# Fitting a minibinder to a bacterial four-helix bundle

A lone tyrosine, with arginines close by along its helix, marked the patch of protein we will be looking at. It belonged to our target, a bacterial four-helix bundle protein, and the binder was a helical miniprotein of 74 residues.

The target sequence was: MHPDDPVSPREAVRSYRDLNLWKEAKILAIEVLRIADGPTLSRRRALCDQISRSAISVPSNIAEGDERCSNRDSIRFLYIARGSAAELATQLEIAHDIGALTPTEYQSTHRRLYSVNQLLGGTIRMRQERLRQEERHP

The binder started as: DAEEYRRIADRYLEVVVRALESMPEEDLEEMAAFLVEHAFERFGSPELREAFREAVRRDPEYPDVLRRALERVD

Predicted complex (target, then binder):
């Protein structure tokens, strides 16, 4: 390896950490966990716990899907992540409805969830197209 | 908070249905089973699991596939 090589070995190793989808899902999870530690939502222990589980599940399952060798397995985990995102969206909506979430907190997480869902949809569609091509031309 | 469980279950079912709509027919059984089994592993309460069973009883799209997926977790 040349001393002047720009971090080439690191650039040659693909990681889920380089995915915009994963980065956005991680930012969402951190935002939600900070809200869960806040004074209003933390008093709703059951809802707070469910929200925290859903928030962590999104980036975790994105990472799991990216680590899979086959497109079929990857799609399965990406749909788990999508389900967790939908669950989280509903839980935050409920938290907002009962006054446990400020309008600003709801708007911020809603906007970020929208972004994550757009990226998830695109990634799932890409993997589904690859799977269809694989099954037509083994 | 039965209403809360119902809202969460309905939303998850919508995702499952959309996933099945996007898959070839030969993959429906495996996808439904996978999604339902993972959801039940993650659901933190028996009430949420039952809310999901109730949502499926209301005859969404793919009722036979979803019913069979539920049998695998019962």
């Amino acid at each position: 390896m040349h001393p002047d090589d720009p971090v080439s070995p690191r650039e040659a190793v693909r990681s889920y950490r380089d995915l915009n989808l994963w980065k956005e899902a991680k930012i969402l999870a951190i935002e939600v966990l900070r809200i869960a530690d806040g004074p209003t939502l933390s008093r709703r222990r059951a809802l707070c716990d469910q929200i925290s589980r859903s928030a962590i599940s999104v980036p975790s399952n994105i990472a799991e899907g990216d680590e899979r060798c086959s497109n079929r397995d990857s799609i399965r985990f990406l749909y788990i992540a999508r389900g967790s995102a939908a669950e989280l969206a509903t839980q935050l909506e409920i938290a907002h409805d009962i006054g446990a979430l400020t309008p600003t907190e709801y708007q911020s997480t809603h906007r970020r969830l929208y972004s994550v869902n757009q990226l998830l949809g695109g990634t799932i569609r890409m993997r589904q197209e690859r799977l269809r091509q694989e099954e037509r031309h083994p | 908070d039965a209403e809360e469980y119902r809202r969460i279950a309905d939303r998850y079912l919508e995702v499952v249905v959309r996933a099945l709509e996007s898959m070839p027919e030969e993959d429906l059984e495996e996808m439904a089973a996978f999604l339902v089994e993972h959801a039940f592993e993650r659901f933190g309460s028996p009430e949420l699991r039952e809310a999901f069973r109730e949502a499926v009883r209301r005859d969404p799209e793919y009722p036979d596939v979803l019913r069979r997926a539920l049998e695998r977790v019962d």

Every structure and every effect on binding here was computed, and none was tested by experiment. A script chose the changes, always in the binder, and each round was compared with the working design, the best up to that point.

## Round 1

We began with p.Met31Trp, in the binder's second helix. The starting design had no reliable placement on the target, so the methionine had no known partner.

Computed binding went down. The variant could not be placed either, leaving no contacts to explain why, and the change was dropped.

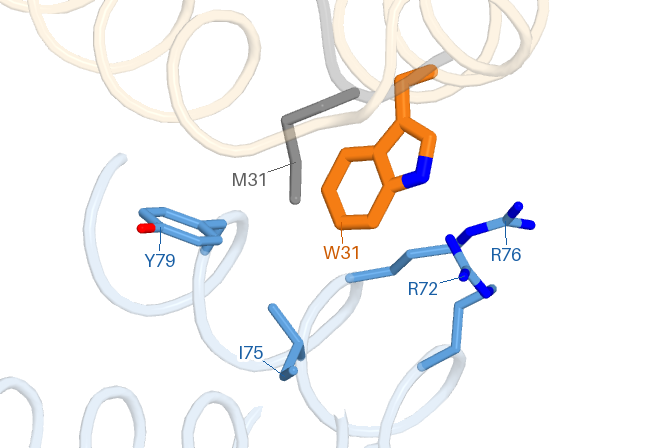
The change p.Met31Trp, with the old side chain in gray, the new one in orange, and target residues Arg72, Ile75, Arg76 and Tyr79 in blue. The close-ups each come from a single predicted structure, whose polar contacts are dashed; only those that persist from model to model count as bonds in the text.

## Round 2

Next came p.Ile8Met/p.Ala19Lys/p.Phe34Met/p.Leu48Met, spread across three helices, again at positions without established contacts.

This set lowered computed binding. With the docking still uncertain, no single change could be blamed, and the starting design stayed.

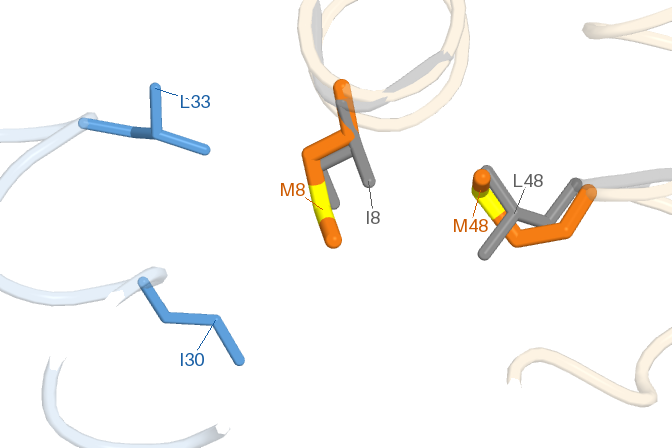
The changes p.Ile8Met/p.Leu48Met in superimposed designs, with target Ile30 and Leu33.

## Round 3

In p.Ser22Ala/p.Glu30Asn/p.Phe34Trp/p.Arg42Gln, one change fell in the first helix and three in the second. What the old residues touched was unknown.

Computed binding fell, and the set was discarded. No dependable interface emerged to suggest a reason.

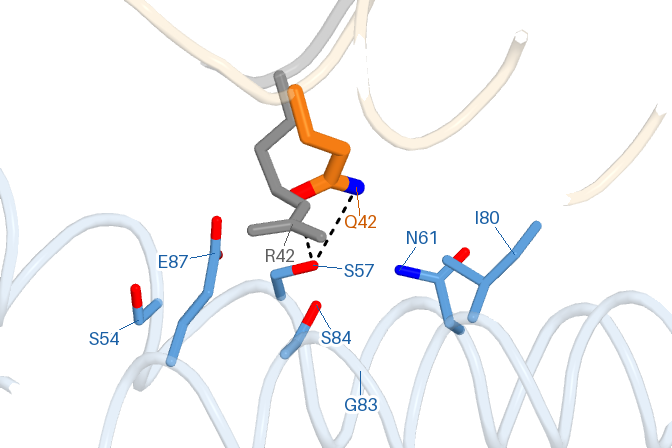
The change p.Arg42Gln, with target residues including Ser54, Ser84 and Glu87.

## Round 4

The change p.Arg11Ala cut a long, charged side chain in the first helix down to a methyl group. The arginine had no assignable partner.

Computed binding went up sharply, and this became the working design. The binder now sat in a definite position, with its Ala11 against the target's Ala86. Two alanines let helices approach closely, so the arginine had probably been in the way.

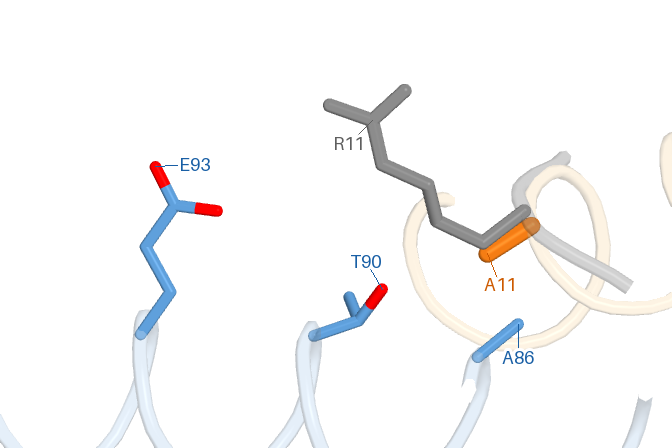
The change p.Arg11Ala, with target Ala86, Thr90 and Glu93.

## Round 5

Further along that helix, p.Val16Met replaced a valine that had no consistent contact with the target.

There was a large drop in computed binding, so valine stayed. The methionine found no steady partner either. Binder Met31 gained contact with target Tyr79 while binder Ser22 lost its hydrogen bond to it, but these shifts hardly explained so large an effect.

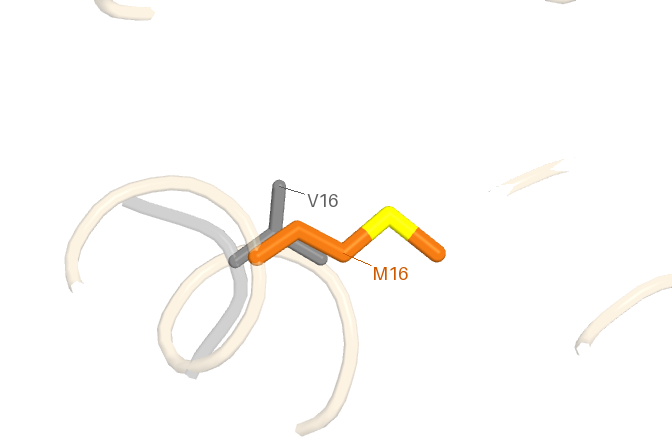
The change p.Val16Met, with no target residue close enough to be drawn.

## Round 6

Then came p.Leu35Phe/p.Glu61Arg. The leucine, in the second helix, rested on target Tyr79 and Ile80, while the loop glutamate had no regular partner.

Computed binding went far down, and the pair was rejected. The phenylalanine kept the leucine's partners and the arginine found none. Elsewhere, binder Met23 reached target Tyr79, but binder Glu30 and Arg42 stopped nestling against target Arg76 and Ser84, respectively. The second helix may have shifted.

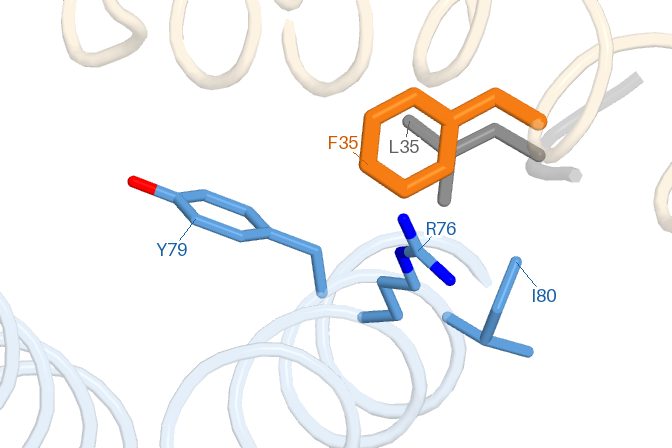
The change p.Leu35Phe, with target Arg76, Tyr79 and Ile80.

## Round 7

Consider p.Arg18Phe/p.Ser22Trp/p.Glu30Asp/p.Phe43Tyr. In the binder, Arg18 grazed target Tyr79, Ser22 hydrogen-bonded to target Tyr79 and Gln128, Glu30 formed a salt bridge with target Arg76, and Phe43, in a loop, leaned on target Glu87.

The set sent computed binding steeply down and was abandoned. The binder lost its defined placement. Tryptophan may have been too bulky for the serine's spot, or aspartate too short for the salt bridge, but neither was tested alone.

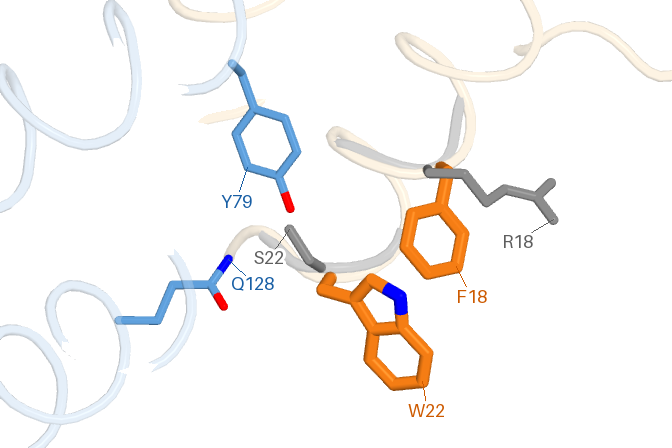
The changes p.Ser22Trp/p.Arg18Phe in superimposed designs, with target Tyr79 and Gln128.

## Round 8

With p.Val15Arg/p.Ser22Arg/p.Glu30Phe/p.Arg42Leu, positions 22 and 30 were altered again. Binder Val15 lay against target Arg82 and Gly83. Binder Arg42 touched target Arg53, hydrogen-bonded to Ser84 and paired with the charge of Glu87.

Computed binding dropped heavily, leaving the working design in place. The variant had no trustworthy docking. Plausibly, removing the charges that paired with target Arg76 and Glu87, while adding a positive one beside Arg82, spoiled the electrostatic match.

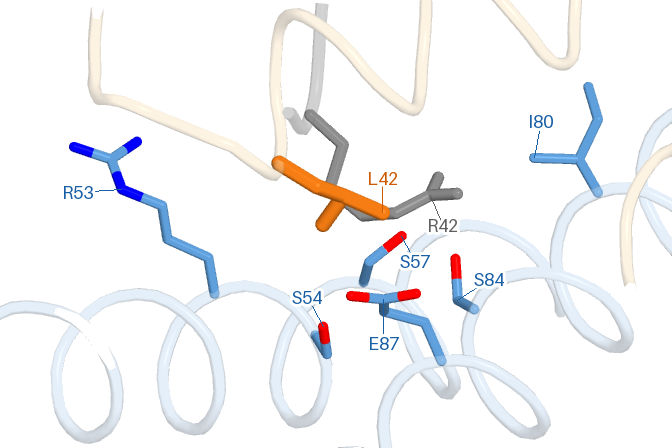
The change p.Arg42Leu, with target residues including Arg53, Ser84 and Glu87.

## Round 9

The pair p.Ala19Ile/p.Phe34Trp enlarged two hydrophobic side chains. The alanine sat against target Tyr79, and the phenylalanine against target Arg76, Phe77 and Ile80.

Down went computed binding, by a wide margin, and neither change was kept. The binder could no longer be positioned reliably. One or both sites probably lacked room for more bulk.

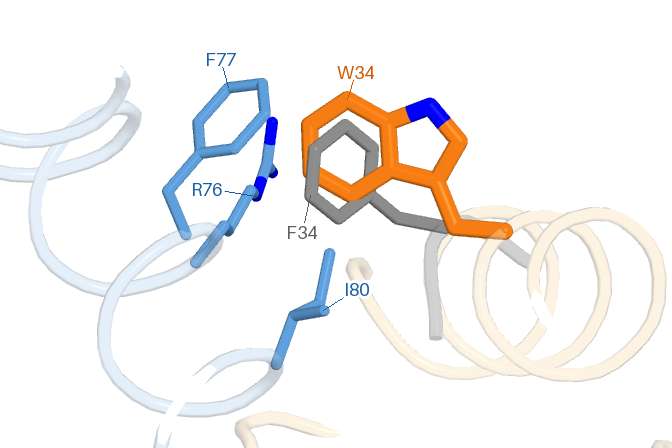
The change p.Phe34Trp, with target Arg76, Phe77 and Ile80.

## Round 10

In p.Leu35Phe/p.Ser45Asp, the leucine on target Tyr79 and Ile80 was replaced again, along with a loop serine that brushed target Gln50.

The result was a steep fall in computed binding, and the pair was set aside. No credible interface remained to show which change was responsible.

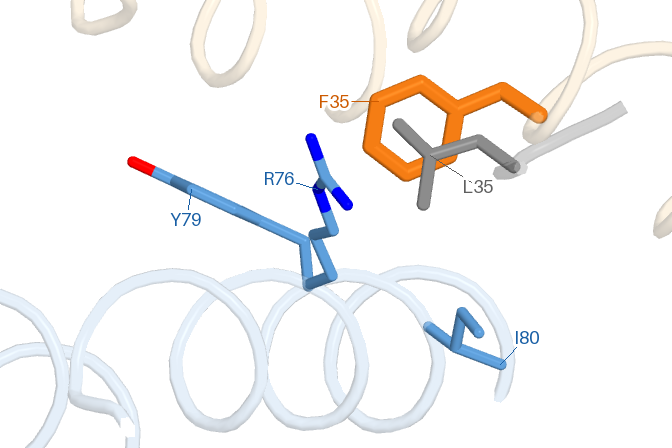
The change p.Leu35Phe, with target Arg76, Tyr79 and Ile80.

## Round 11

Next was p.Ile8Leu/p.Glu30Arg. The isoleucine, in the first helix, fitted among target Glu87, Thr90, Gln91 and Ile94, and the glutamate was bridged to target Arg76.

Computed binding went down greatly, so both originals stayed. Leucine held on to only Thr90 and Gln91. The new arginine gave up the salt bridge and sat near the like charge of target Arg72, and binder Arg42 lost its hold on target Ser84. A poorer fit and charge repulsion could both have contributed.

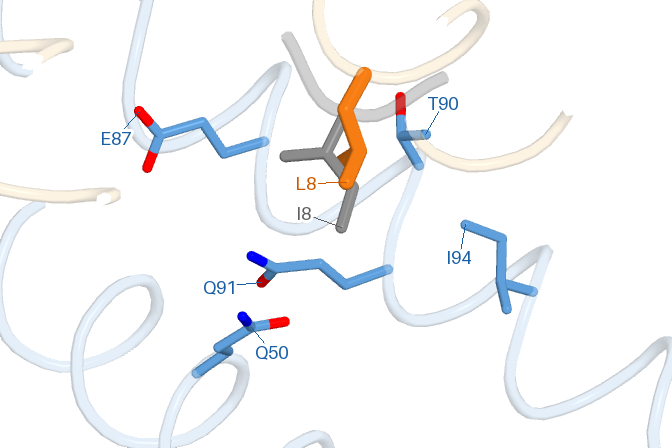
The change p.Ile8Leu, with target residues including Glu87, Thr90, Gln91 and Ile94.

## Round 12

All of p.Glu4Leu/p.Tyr12Phe/p.Arg18Ile/p.Ala19Gly lay in the first helix. The glutamate touched target Ile94, and the tyrosine covered target Gly83 and Glu87. The arginine skimmed target Tyr79, against which the alanine rested.

Together they brought computed binding far down and were discarded. Leucine added target Leu47, but phenylalanine lost Glu87, and isoleucine and glycine only grazed Tyr79. Binder Arg7 also lost a salt bridge to target Asp97. These losses, perhaps with glycine loosening the helix, seemed to outweigh the new contacts.

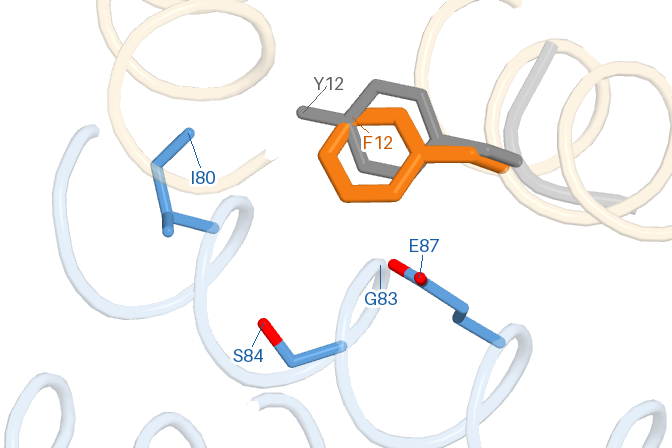
The change p.Tyr12Phe, with target Ile80, Gly83, Ser84 and Glu87.

## Round 13

The pair p.Ile8Arg/p.Met23Leu replaced the isoleucine lying among target Glu87, Thr90, Gln91 and Ile94, and a loop methionine that lightly met target Ile75.

Computed binding sank a long way, and the working design stood. The arginine hydrogen-bonded to target Gln50, bridged to Glu87 and kept Thr90, but left Gln91 and Ile94. The leucine had no steady partner, and binder Tyr12 lost target Glu87. New polar bonds apparently could not make up for the lost packing.

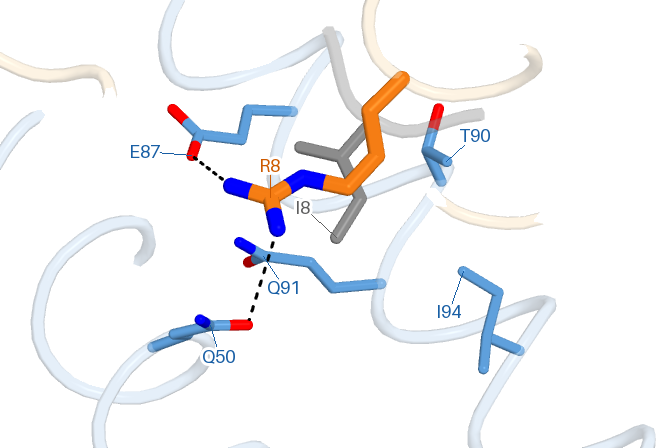
The change p.Ile8Arg, with target residues including Gln50, Glu87, Thr90 and Ile94.

## Round 14

Now take p.Val16Met/p.Arg18Glu/p.Met31Trp/p.Leu35Phe. The valine had no regular partner and the arginine grazed target Tyr79. The methionine lay on target Arg76, and the leucine on target Tyr79 and Ile80.

Computed binding went up, and all four were carried forward. Binder Glu18 formed a salt bridge with target Arg82, and binder Trp31 spread across target Ile75, Arg76 and Tyr79. The phenylalanine kept the leucine's partners, and the new methionine brushed target Tyr79 and Gly83. The gain came despite lost links from binder Arg7, Tyr12 and Ser22 to target Asp97, Glu87 and Tyr79, respectively.

Better charge pairing and broader aromatic contact were plausible reasons, but no change could be credited alone. Three had appeared in losing rounds, which suggested that their value depended on their neighbors.

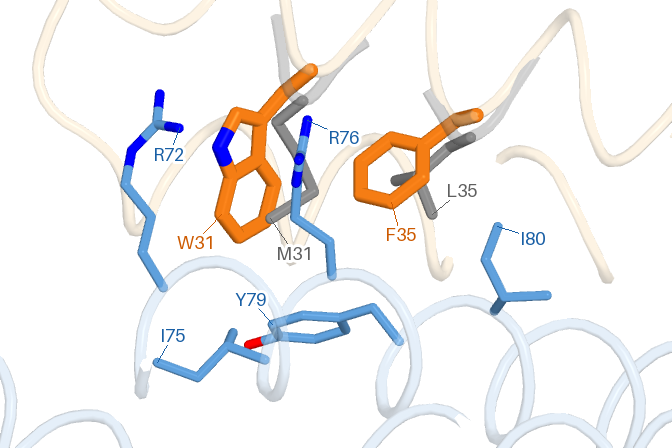
The changes p.Met31Trp/p.Leu35Phe, with target Arg72, Ile75, Arg76, Tyr79 and Ile80.

## Round 15

In p.Asp1Met/p.Ser22Thr, the terminal aspartate had no lasting contact, while the serine still hydrogen-bonded to target Gln128.

The pair raised computed binding and joined the working design. The methionine stayed free of steady contacts, and the threonine merely brushed target Tyr79 and Gln128, without the hydrogen bond. Binder Tyr12 regained target Glu87, but the contacts offered no clear explanation.

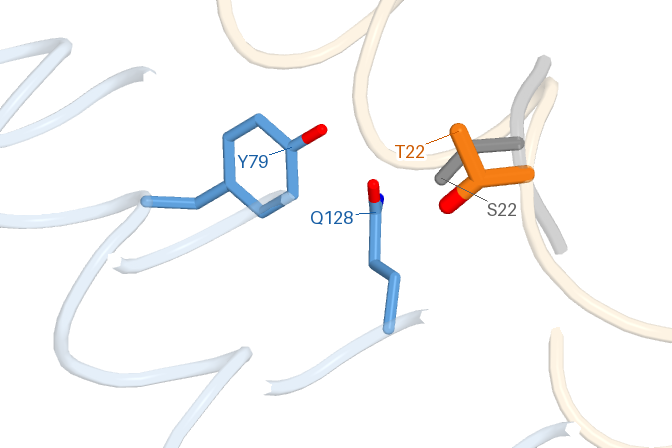
The change p.Ser22Thr, with target Tyr79 and Gln128.

## Round 16

The change p.Phe34Tyr added a hydroxyl to the ring lying against target Arg76, Phe77 and Ile80.

That addition drove computed binding sharply down, so phenylalanine stayed. The tyrosine lost Ile80. Binder Phe43 gained target Glu87, but binder Arg42, Gly44 and Leu48 all lost their links to target Gln50. The larger, more polar ring probably fitted poorly and nudged the helix and following loop out of place.

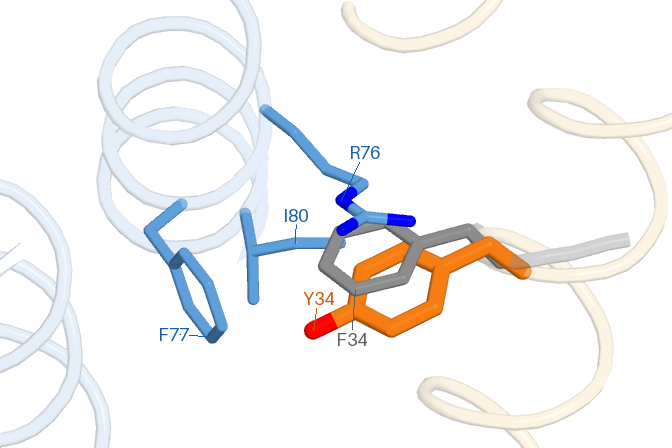
The change p.Phe34Tyr, with target Arg76, Phe77 and Ile80.

## Round 17

With p.Glu41Arg/p.Ser45Asp, we turned to the end of the second helix and its loop. The glutamate lightly touched target Arg53, and the serine target Gln50.

A large decline in computed binding followed, and both were rejected. Neither new residue kept a steady contact. Binder Arg7 and Phe43 gained partners, but binder Arg42 and Leu48 lost target Gln50, and binder Ile8 lost target Glu87. A positive charge near target Arg53, or a disturbed loop, might have been responsible.

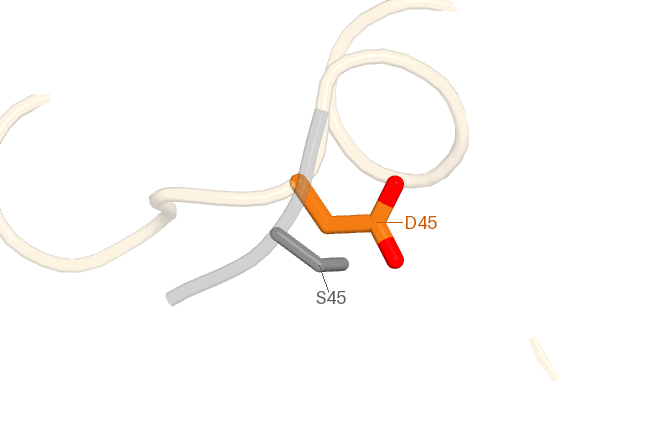
The change p.Ser45Asp, with no target residue close enough to be drawn.

## What the target wanted

The best design was the one from round 15, carrying p.Asp1Met/p.Arg11Ala/p.Val16Met/p.Arg18Glu/p.Ser22Thr/p.Met31Trp/p.Leu35Phe. Its computed binding was far above that of the start, and its interface was predicted with confidence.

Its sequence was: MAEEYRRIADAYLEVMVEALETMPEEDLEEWAAFFVEHAFERFGSPELREAFREAVRRDPEYPDVLRRALERVD

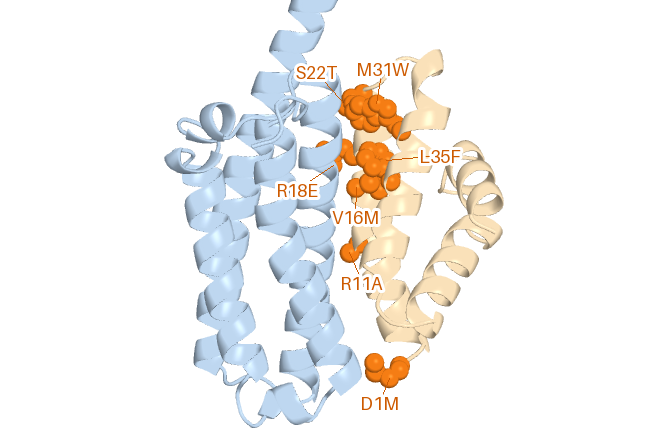
The whole final complex, with the target in pale blue, the binder in pale orange, and the side chains that differ from the start as orange spheres.

Along the binder's first helix, the predictions favored a close fit, above all a small alanine at position 11 facing target Ala86. Around it, binder Ile8 met target Glu87, Gln91 and Ile94, binder Tyr12 and Val15 covered target Gly83, and binder Ala19 lay against target Tyr79. On the second helix, they favored the aromatic group of Trp31, Phe34 and Phe35 over the target's surface from Ile75 to Ile80, with Phe34 the best supported individually.

Around this core, the models favored opposite charges. Binder Glu18, Asp27 and Glu30 paired with target Arg82, Arg72 and Arg76, respectively, and binder Arg7 with target Glu93. Binder Arg42 engaged target Ser84 and Glu87 and, like Gly44, made a backbone hydrogen bond to target Gln50.

The predictions argued most directly against arginine at binder position 11 and tyrosine at 34. Less certainly, since these changes came in groups, they disfavored replacing Ile8, putting large side chains at 19 or 22, placing aspartate at 45, and bringing positive charge up to the target's arginines.